Researcher: The target is a bacterial nucleotidyltransferase. Its site combines helices, a strand and loops, with exposed phenylalanines among charged residues.

Target sequence: MTVSIDKARSFLKQKQQARQEQLSLLHARAVADASAIVRMIVQRYNPIRIYQWGSLLRPELFREYSDIDLAVEGVREPERFFRMFGDAERMTDFPLDLLDIEKIAPEFAEIIKMKSIVVYERENQPAHR

Starting minibinder: DEEEELREVIRAAIRYLREIVEEYLRNPGEAALRRLRRQVRAAVRYVLNYYRLFLRRRRRRRR

Predicted starting complex, target first:
């Protein structure tokens, strides 16, 4: 009895550790994708700010079906935004949720900002012109 | 000019939707279909988000 319980306990612990490592690697891959997307957006679209939110910020909650959640400020033209989304979509196999923070209700935008980190902010220009 | 901006958003969305459907038809497949569904969802969400903002602005300025 004791030997059987010990074997079962060890097997379940091993499976749990393997699952946790799998999820950790999955989250790391999503972080890498999000980072690459942010760099591309900065280089090609010159945004004012990029916010990251959602399950990507919570590694223990991140799963295979989790989104990469980003919001962009400063890409005002709809055609540029759609092009930016298309470019970003090609850079990841994770579901991408890319929002135009300037084209949603202000109350919703404030909620996103409270739940997010700023992963890019444009440098200020020199003080005078 | 909010009405003109709404028309611009709608035209841009329609052009984008046409482009992604045409891209799909050139190289169809299961992975391509999943991508198309995500792209359509994103475009629809963008338009609906803007439309709700547009309605909010109209109510503040009277009908």
């Amino acid at each position: 009895m004791t030997v059987s319980i010990d074997k079962a306990r060890s097997f379940l612990k091993q499976k749990q550790q393997a699952r946790q490592e799998q999820l950790s690697l999955l989250h790391a891959r999503a972080v890498a994708d999000a980072s690459a997307i942010v760099r591309m957006i900065v280089q090609r679209y010159n945004p004012i700010r990029i916010y990251q939110w959602g399950s990507l910020l919570r590694p223990e909650l991140f799963r295979e079906y989790s989104d990469i959640d980003l919001a962009v400020e400063g890409v005002r033209e709809p055609e540029r935004f759609f092009r930016m989304f298309g470019d970003a979509e090609r850079m990841t196999d994770f579901p991408l949720d890319l929002l135009d923070i300037e084209k949603i209700a202000p109350e919703f935008a404030e909620i996103i900002k409270m739940k997010s980190i700023v992963v890019y902010e444009r440098e200020n220009q020199p003080a005078h012109r | 000019d909010e009405e003109e901006e709404l028309r611009e958003v709608i035209r841009a969305a329609i052009r984008y939707l046409r482009e992604i459907v045409e891209e799909y038809l050139r190289n169809p497949g299961e992975a391509a279909l999943r991508r198309l569904r995500r792209q359509v969802r994103a475009a629809v969400r963008y338009v609906l988000n803007y439309y709700r903002l547009f309605l909010r602005r109209r109510r503040r300025r009277r009908r």

Modeller: The binder has 63 residues and meets the site with two helices; any higher residue number belongs to the target. All structures and binding outcomes here come from computation, not experiment.

Researcher: The first trial makes the replacements A43Y and R45V. Binder A43 grazes target F82, and R45 forms a salt bridge with D97. What happens?

Modeller: Predicted binding is greatly reduced. Y43 rests against F82, but V45 has no lasting target contact. The lost salt bridge may matter, as may the added bulk at 43.

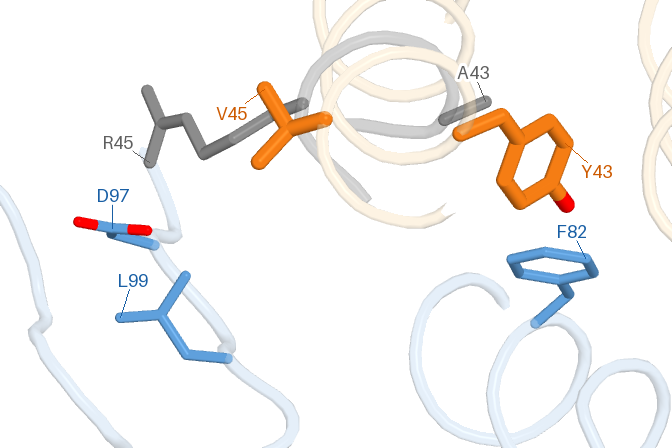
A43Y and R45V near target F82, D97 and L99, with old side chains gray, new ones orange and target residues blue. Throughout, dashed lines are the polar contacts of just the one model drawn; the discussion ignores those that don't recur across predictions.

Researcher: What about R38K with Y46F? R38 pairs with target E89, while Y46 touches P78, F81, F82 and K103 and hydrogen-bonds to D100.

Modeller: This is expected to be a much weaker binder. K38 keeps the salt bridge but loses its packing, and F46 retains only F81 and F82. Position 46 may prefer a neutral polar tip, though either replacement could be responsible.

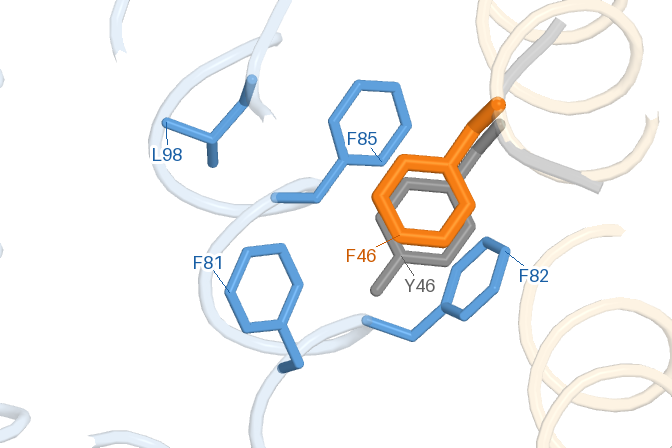
Y46F near target F81, F82 and F85, with the old binder laid onto the new pose.

Researcher: And A13E with L53M? A13 sits against target F82, and L53 against K103 and I104.

Modeller: Predicted binding is sharply reduced. E13 still meets F82, M53 shifts to I104 and P106, and binder Y46 loses P78 and K103. A carboxylate probably suits that aromatic surface poorly, and methionine may fit the loop less well.

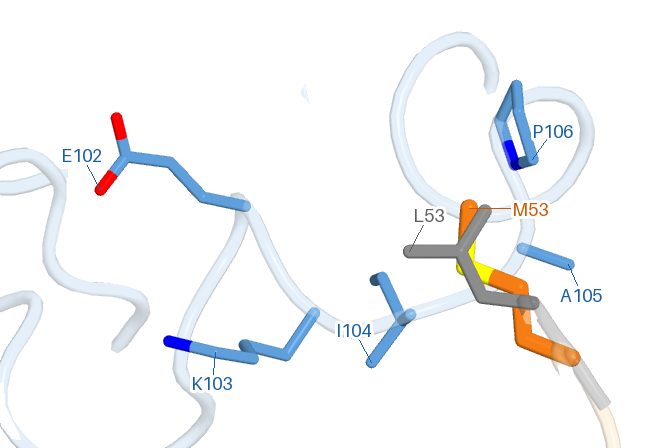
L53M beside target K103, I104 and P106.

Researcher: Next come R15G and I20V, in the first helix. R15 forms a salt bridge with target E79; I20 has no stable target contact.

Modeller: Predicted binding is improved, and this becomes the working design. Neither new residue holds the target, but binder Y16 gains F85 and R38 gains P95. The helices may settle differently, though the contacts don't explain why.

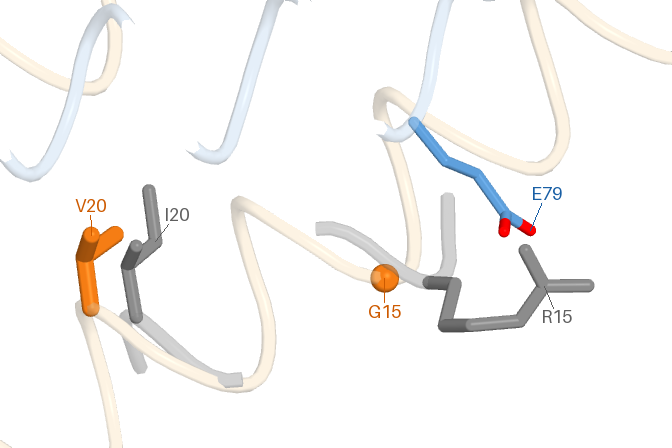
R15G and I20V with target E79.

Researcher: From there, what do A12H and E23W do? A12 nestles against target P78, E79 and F82, and E23 pairs with R90.

Modeller: They greatly reduce predicted binding. H12 keeps the same neighbours, W23 loses the salt bridge, and binder A43 leaves F82. Histidine may be too bulky for this close approach, but its effect isn't isolated.

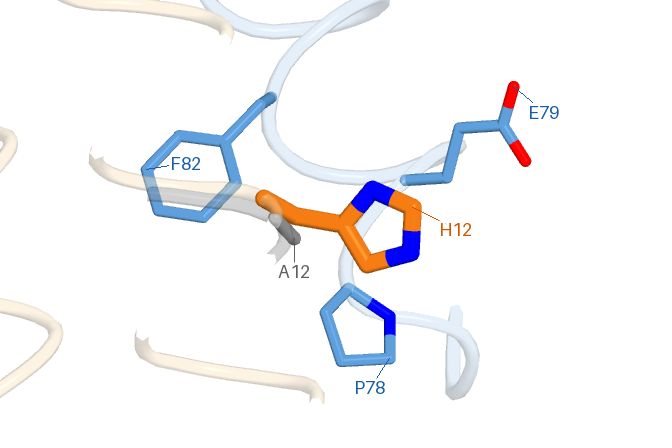
A12H against target P78, E79 and F82.

Researcher: How about E8K and R35Q? E8 brushes target P78, while R35 holds E89 through packing, a salt bridge and a hydrogen bond to its backbone.

Modeller: Predicted binding is about unchanged, so the working design stays. K8 only grazes E77 and P78, Q35 only grazes E89 and R90, and binder E23 loses R90. Those salt bridges seem dispensable here, unless K8 compensates.

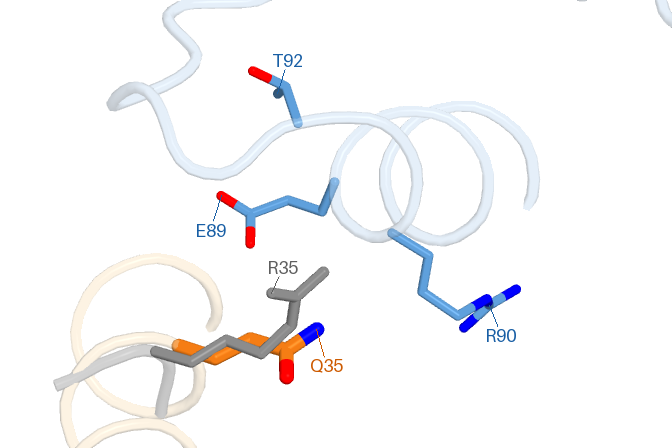
R35Q near target E89, R90 and T92.

Researcher: Take E23M with Y46Q. E23 pairs with target R90; Y46 lies against F81 and F82 and hydrogen-bonds to D100.

Modeller: There is essentially no change in predicted binding, and neither is kept. M23 skims R90, and Q46 keeps both phenylalanines but loses D100. Binder V9 gains K103 while A43 loses F82. The D100 hydrogen bond therefore appears not to be essential.

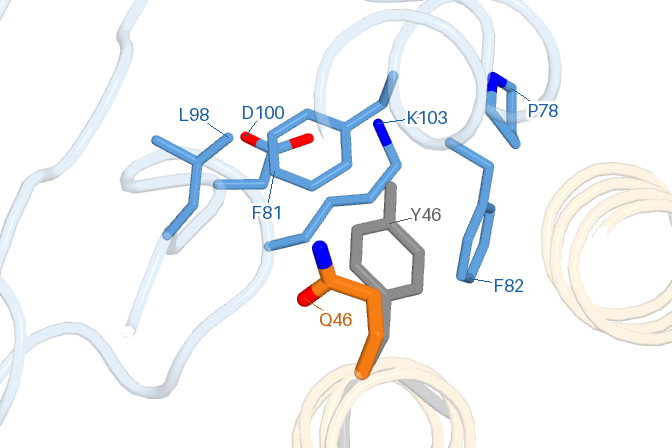
Y46Q among target F81, F82, D100 and K103.

Researcher: What of Q39S and L53Y? Q39 hydrogen-bonds to target E89, and L53 leans on K103 and I104.

Modeller: A far weaker binder is expected. S39 loses E89 and just brushes F85, while Y53 moves to I104 and P106. Binder R38 trades P95 for the D93 backbone. Serine may be too short, and tyrosine too large for leucine's place.

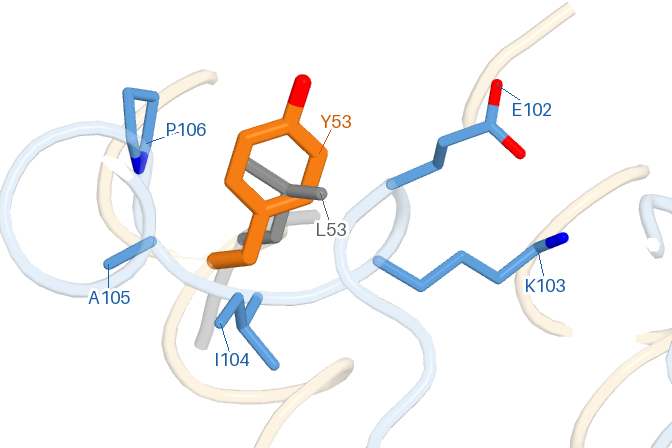
L53Y beside target K103, I104 and P106.

Researcher: Y16F and Y50F each remove a hydroxyl. Y16 contacts target F82 and F85, and Y50 contacts K103. Does it matter?

Modeller: Predicted binding is about the same, and the tyrosines stay. Both phenylalanines keep those contacts, suggesting that the rings do most of the work.

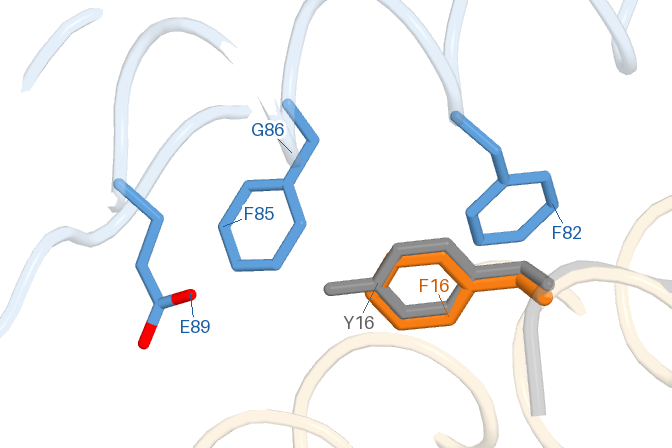
Y16F near target F82 and F85.

Researcher: And A13R with Y46K? A13 touches target F82, while Y46 meets F81, F82 and D100.

Modeller: Predicted binding is greatly reduced. The variant cannot be placed reliably on the target, so its contacts are unknown. Putting two positive charges against an aromatic patch is a plausible cause.

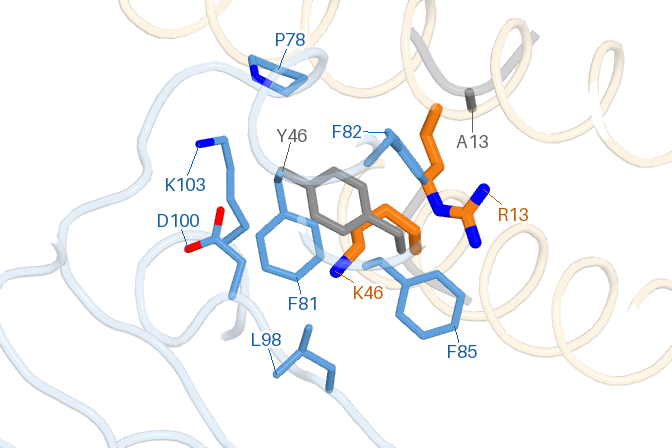
Y46K and A13R near target F81, F82 and D100, with the variant laid onto the earlier design's pose.

Researcher: What follows from R35M and L53S? R35 grips target E89, and L53 covers K103 and I104.

Modeller: The variant is expected to bind much more weakly. Both new residues merely skim those partners, and binder A43 loses F82. Since R35Q was tolerated in its trial, losing leucine's hydrophobic bulk is the likelier cause.

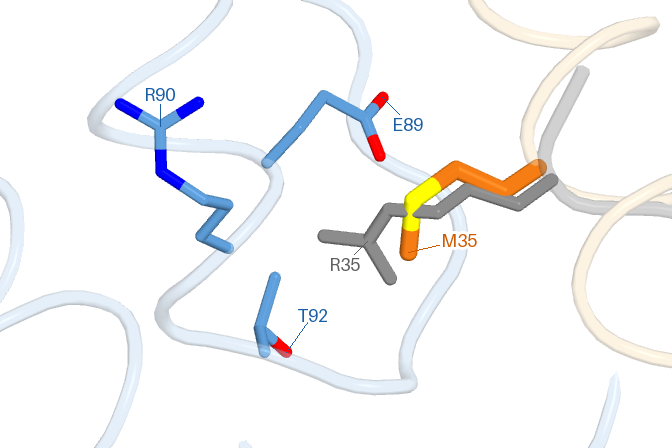
R35M near target E89, R90 and T92.

Researcher: Now R38I and A42W, in the second helix. R38 rests on target P95, and A42 on F85.

Modeller: Predicted binding is improved, and both enter the working design. I38 keeps P95, while W42 spans F81, F82 and F85 and hydrogen-bonds to the L98 backbone. The indole probably helps by offering both a broad nonpolar face and an NH donor, although the replacements come together.

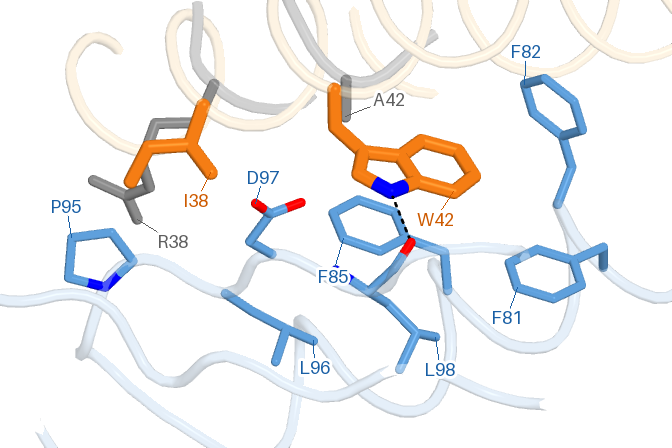
A42W and R38I with target F81, F82, F85, P95 and L98.

Researcher: What about I38R, Q39K and R56Q? I38 touches target P95, Q39 hydrogen-bonds to E89, and R56 forms a salt bridge with E107.

Modeller: This is expected to be a stronger binder, and all three carry forward. The restored R38 keeps P95, K39 forms a salt bridge with E89, and Q56 hydrogen-bonds to E107. Binder E5 gains K103 and R35 gains the T92 backbone, while E23 loses R90. Lysine plausibly suits the acidic E89, but no single replacement can take the credit.

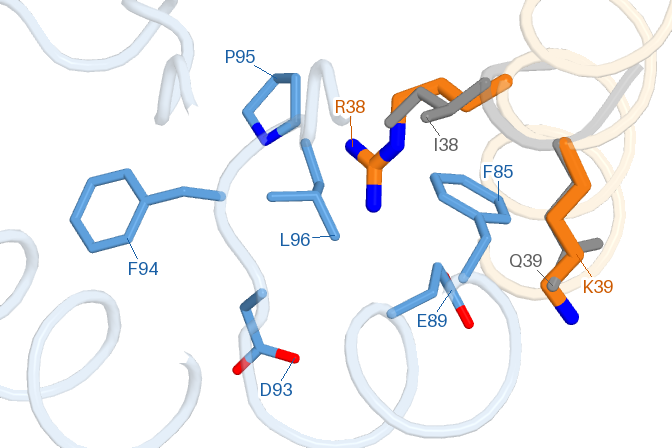
I38R and Q39K near target E89, D93 and P95.

Researcher: Consider R35H and Y50D. R35 now pairs with target E89 and D93 and bonds to the E89 and T92 backbones. Y50 lies along K103, their backbones hydrogen-bonded.

Modeller: Predicted binding is reduced. H35 hydrogen-bonds to E89 and D93 without salt bridges. D50 gains a salt bridge to K103 but loses the backbone bond, and binder E5 and Q56 lose contacts too. The new charge pair apparently cannot repay those losses.

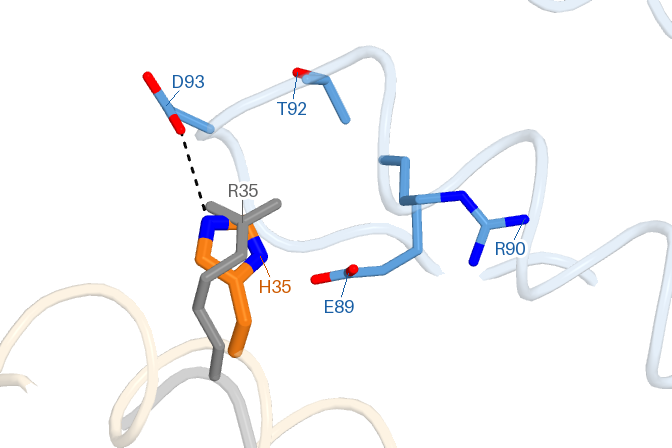
R35H near target E89, T92 and D93.

Researcher: How do W42L and Q56K fare? W42 covers target F81, F82 and F85 and bonds to L98; Q56 bonds to E107.

Modeller: Predicted binding is greatly reduced. K56 forms a salt bridge with E107, but L42 loses F81 and the L98 bond, and several first-helix contacts disappear. Leucine probably cannot substitute for the indole's breadth and hydrogen bond.

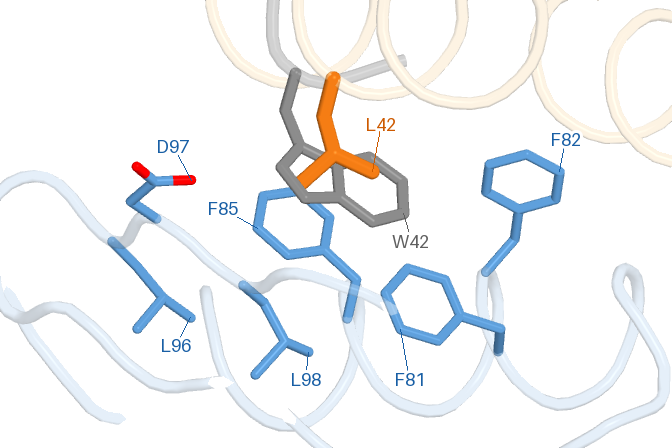
W42L among target F81, F82, F85 and L98.

Researcher: And K39S with Y50H? K39 pairs with target E89, and Y50 holds K103 by packing and a backbone bond.

Modeller: A weaker binder is expected. S39 keeps only a hydrogen bond to E89, and H50 touches K103 without the backbone bond. Binder E5 loses K103, and E8 loses P78. Both replacements may loosen the fit.

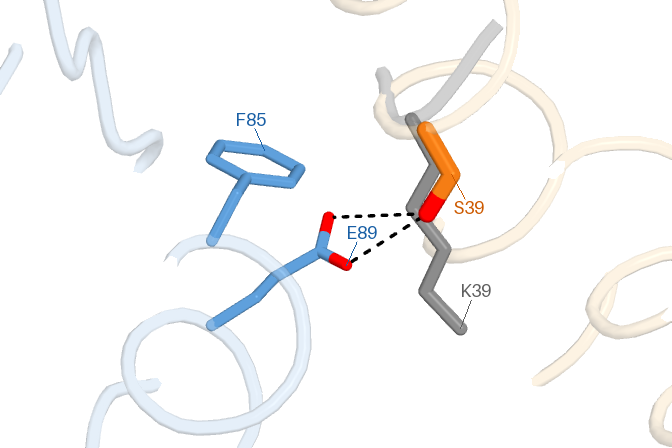
K39S near target F85 and E89.

Researcher: What happens with E5W, V9Y and K39L? E5 pairs with target K103, V9 touches P78, and K39 pairs with E89.

Modeller: Predicted binding is sharply reduced. W5 only brushes R76, Y9 stays on P78, and L39 lies against F85 and E89. Both salt bridges go, although binder E23 regains R90. Binder E8, A12 and Y16 each lose a contact, so the larger rings may displace the first helix.

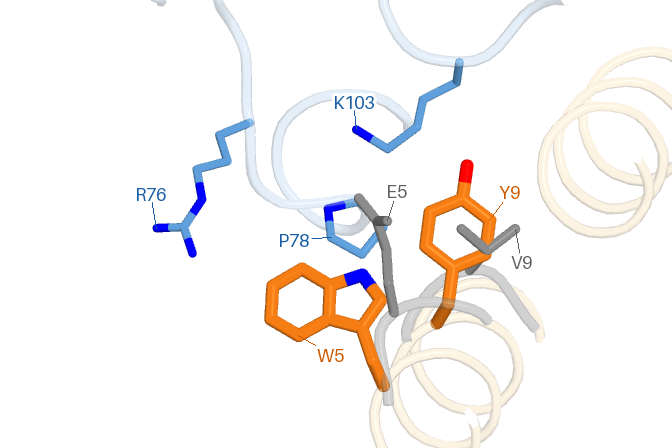
V9Y and E5W near target R76, P78 and K103.

Researcher: What about R38V and R45Y? R38 rests on target P95, and R45 pairs with D97.

Modeller: Predicted binding is reduced. Neither new residue keeps a stable target contact. Valine is probably too short to reach P95, and tyrosine lacks the charge to pair with D97.

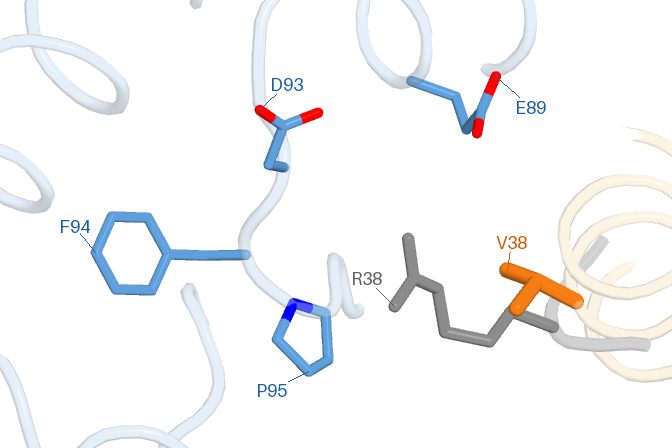
R38V near target E89, D93 and P95.

Researcher: Which design is best overall?

Modeller: The working design carrying R15G, I20V, Q39K, A42W and R56Q, with arginine restored at 38. Its modelled interface is confident, and it is expected to be a much stronger binder than the start.

Final sequence: DEEEELREVIRAAIGYLREVVEEYLRNPGEAALRRLRRKVRWAVRYVLNYYRLFLQRRRRRRR

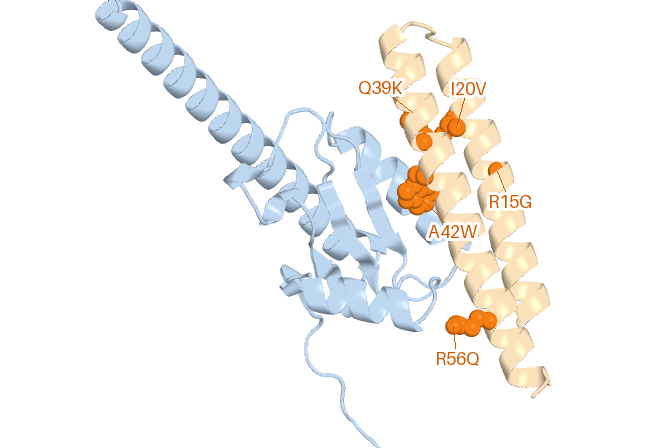
The final complex, with the target pale blue, the binder pale orange and side chains that differ from the start as orange spheres.

Researcher: So what does this target want from a binder?

Modeller: The predictions favor covering target F81, F82 and F85 with aromatic rings: tryptophan at binder position 42, which also bonds to the L98 backbone, supported by Y16 and Y46. Phenylalanine at 16 and glutamine at 46 appear tolerable. They also favor small alanines at 12 and 13, a tyrosine or phenylalanine at 50 along target K103, and leucine at 53 against K103 and I104.

Around that core, they favor positive side chains facing the target's acids, especially K39 toward E89 and R45 toward D97. They disfavor charge against the phenylalanines, extra bulk where the first helix approaches closely, and replacing L53. Because the replacements come in groups, these preferences are inferences, and an added salt bridge alone does not ensure better predicted binding.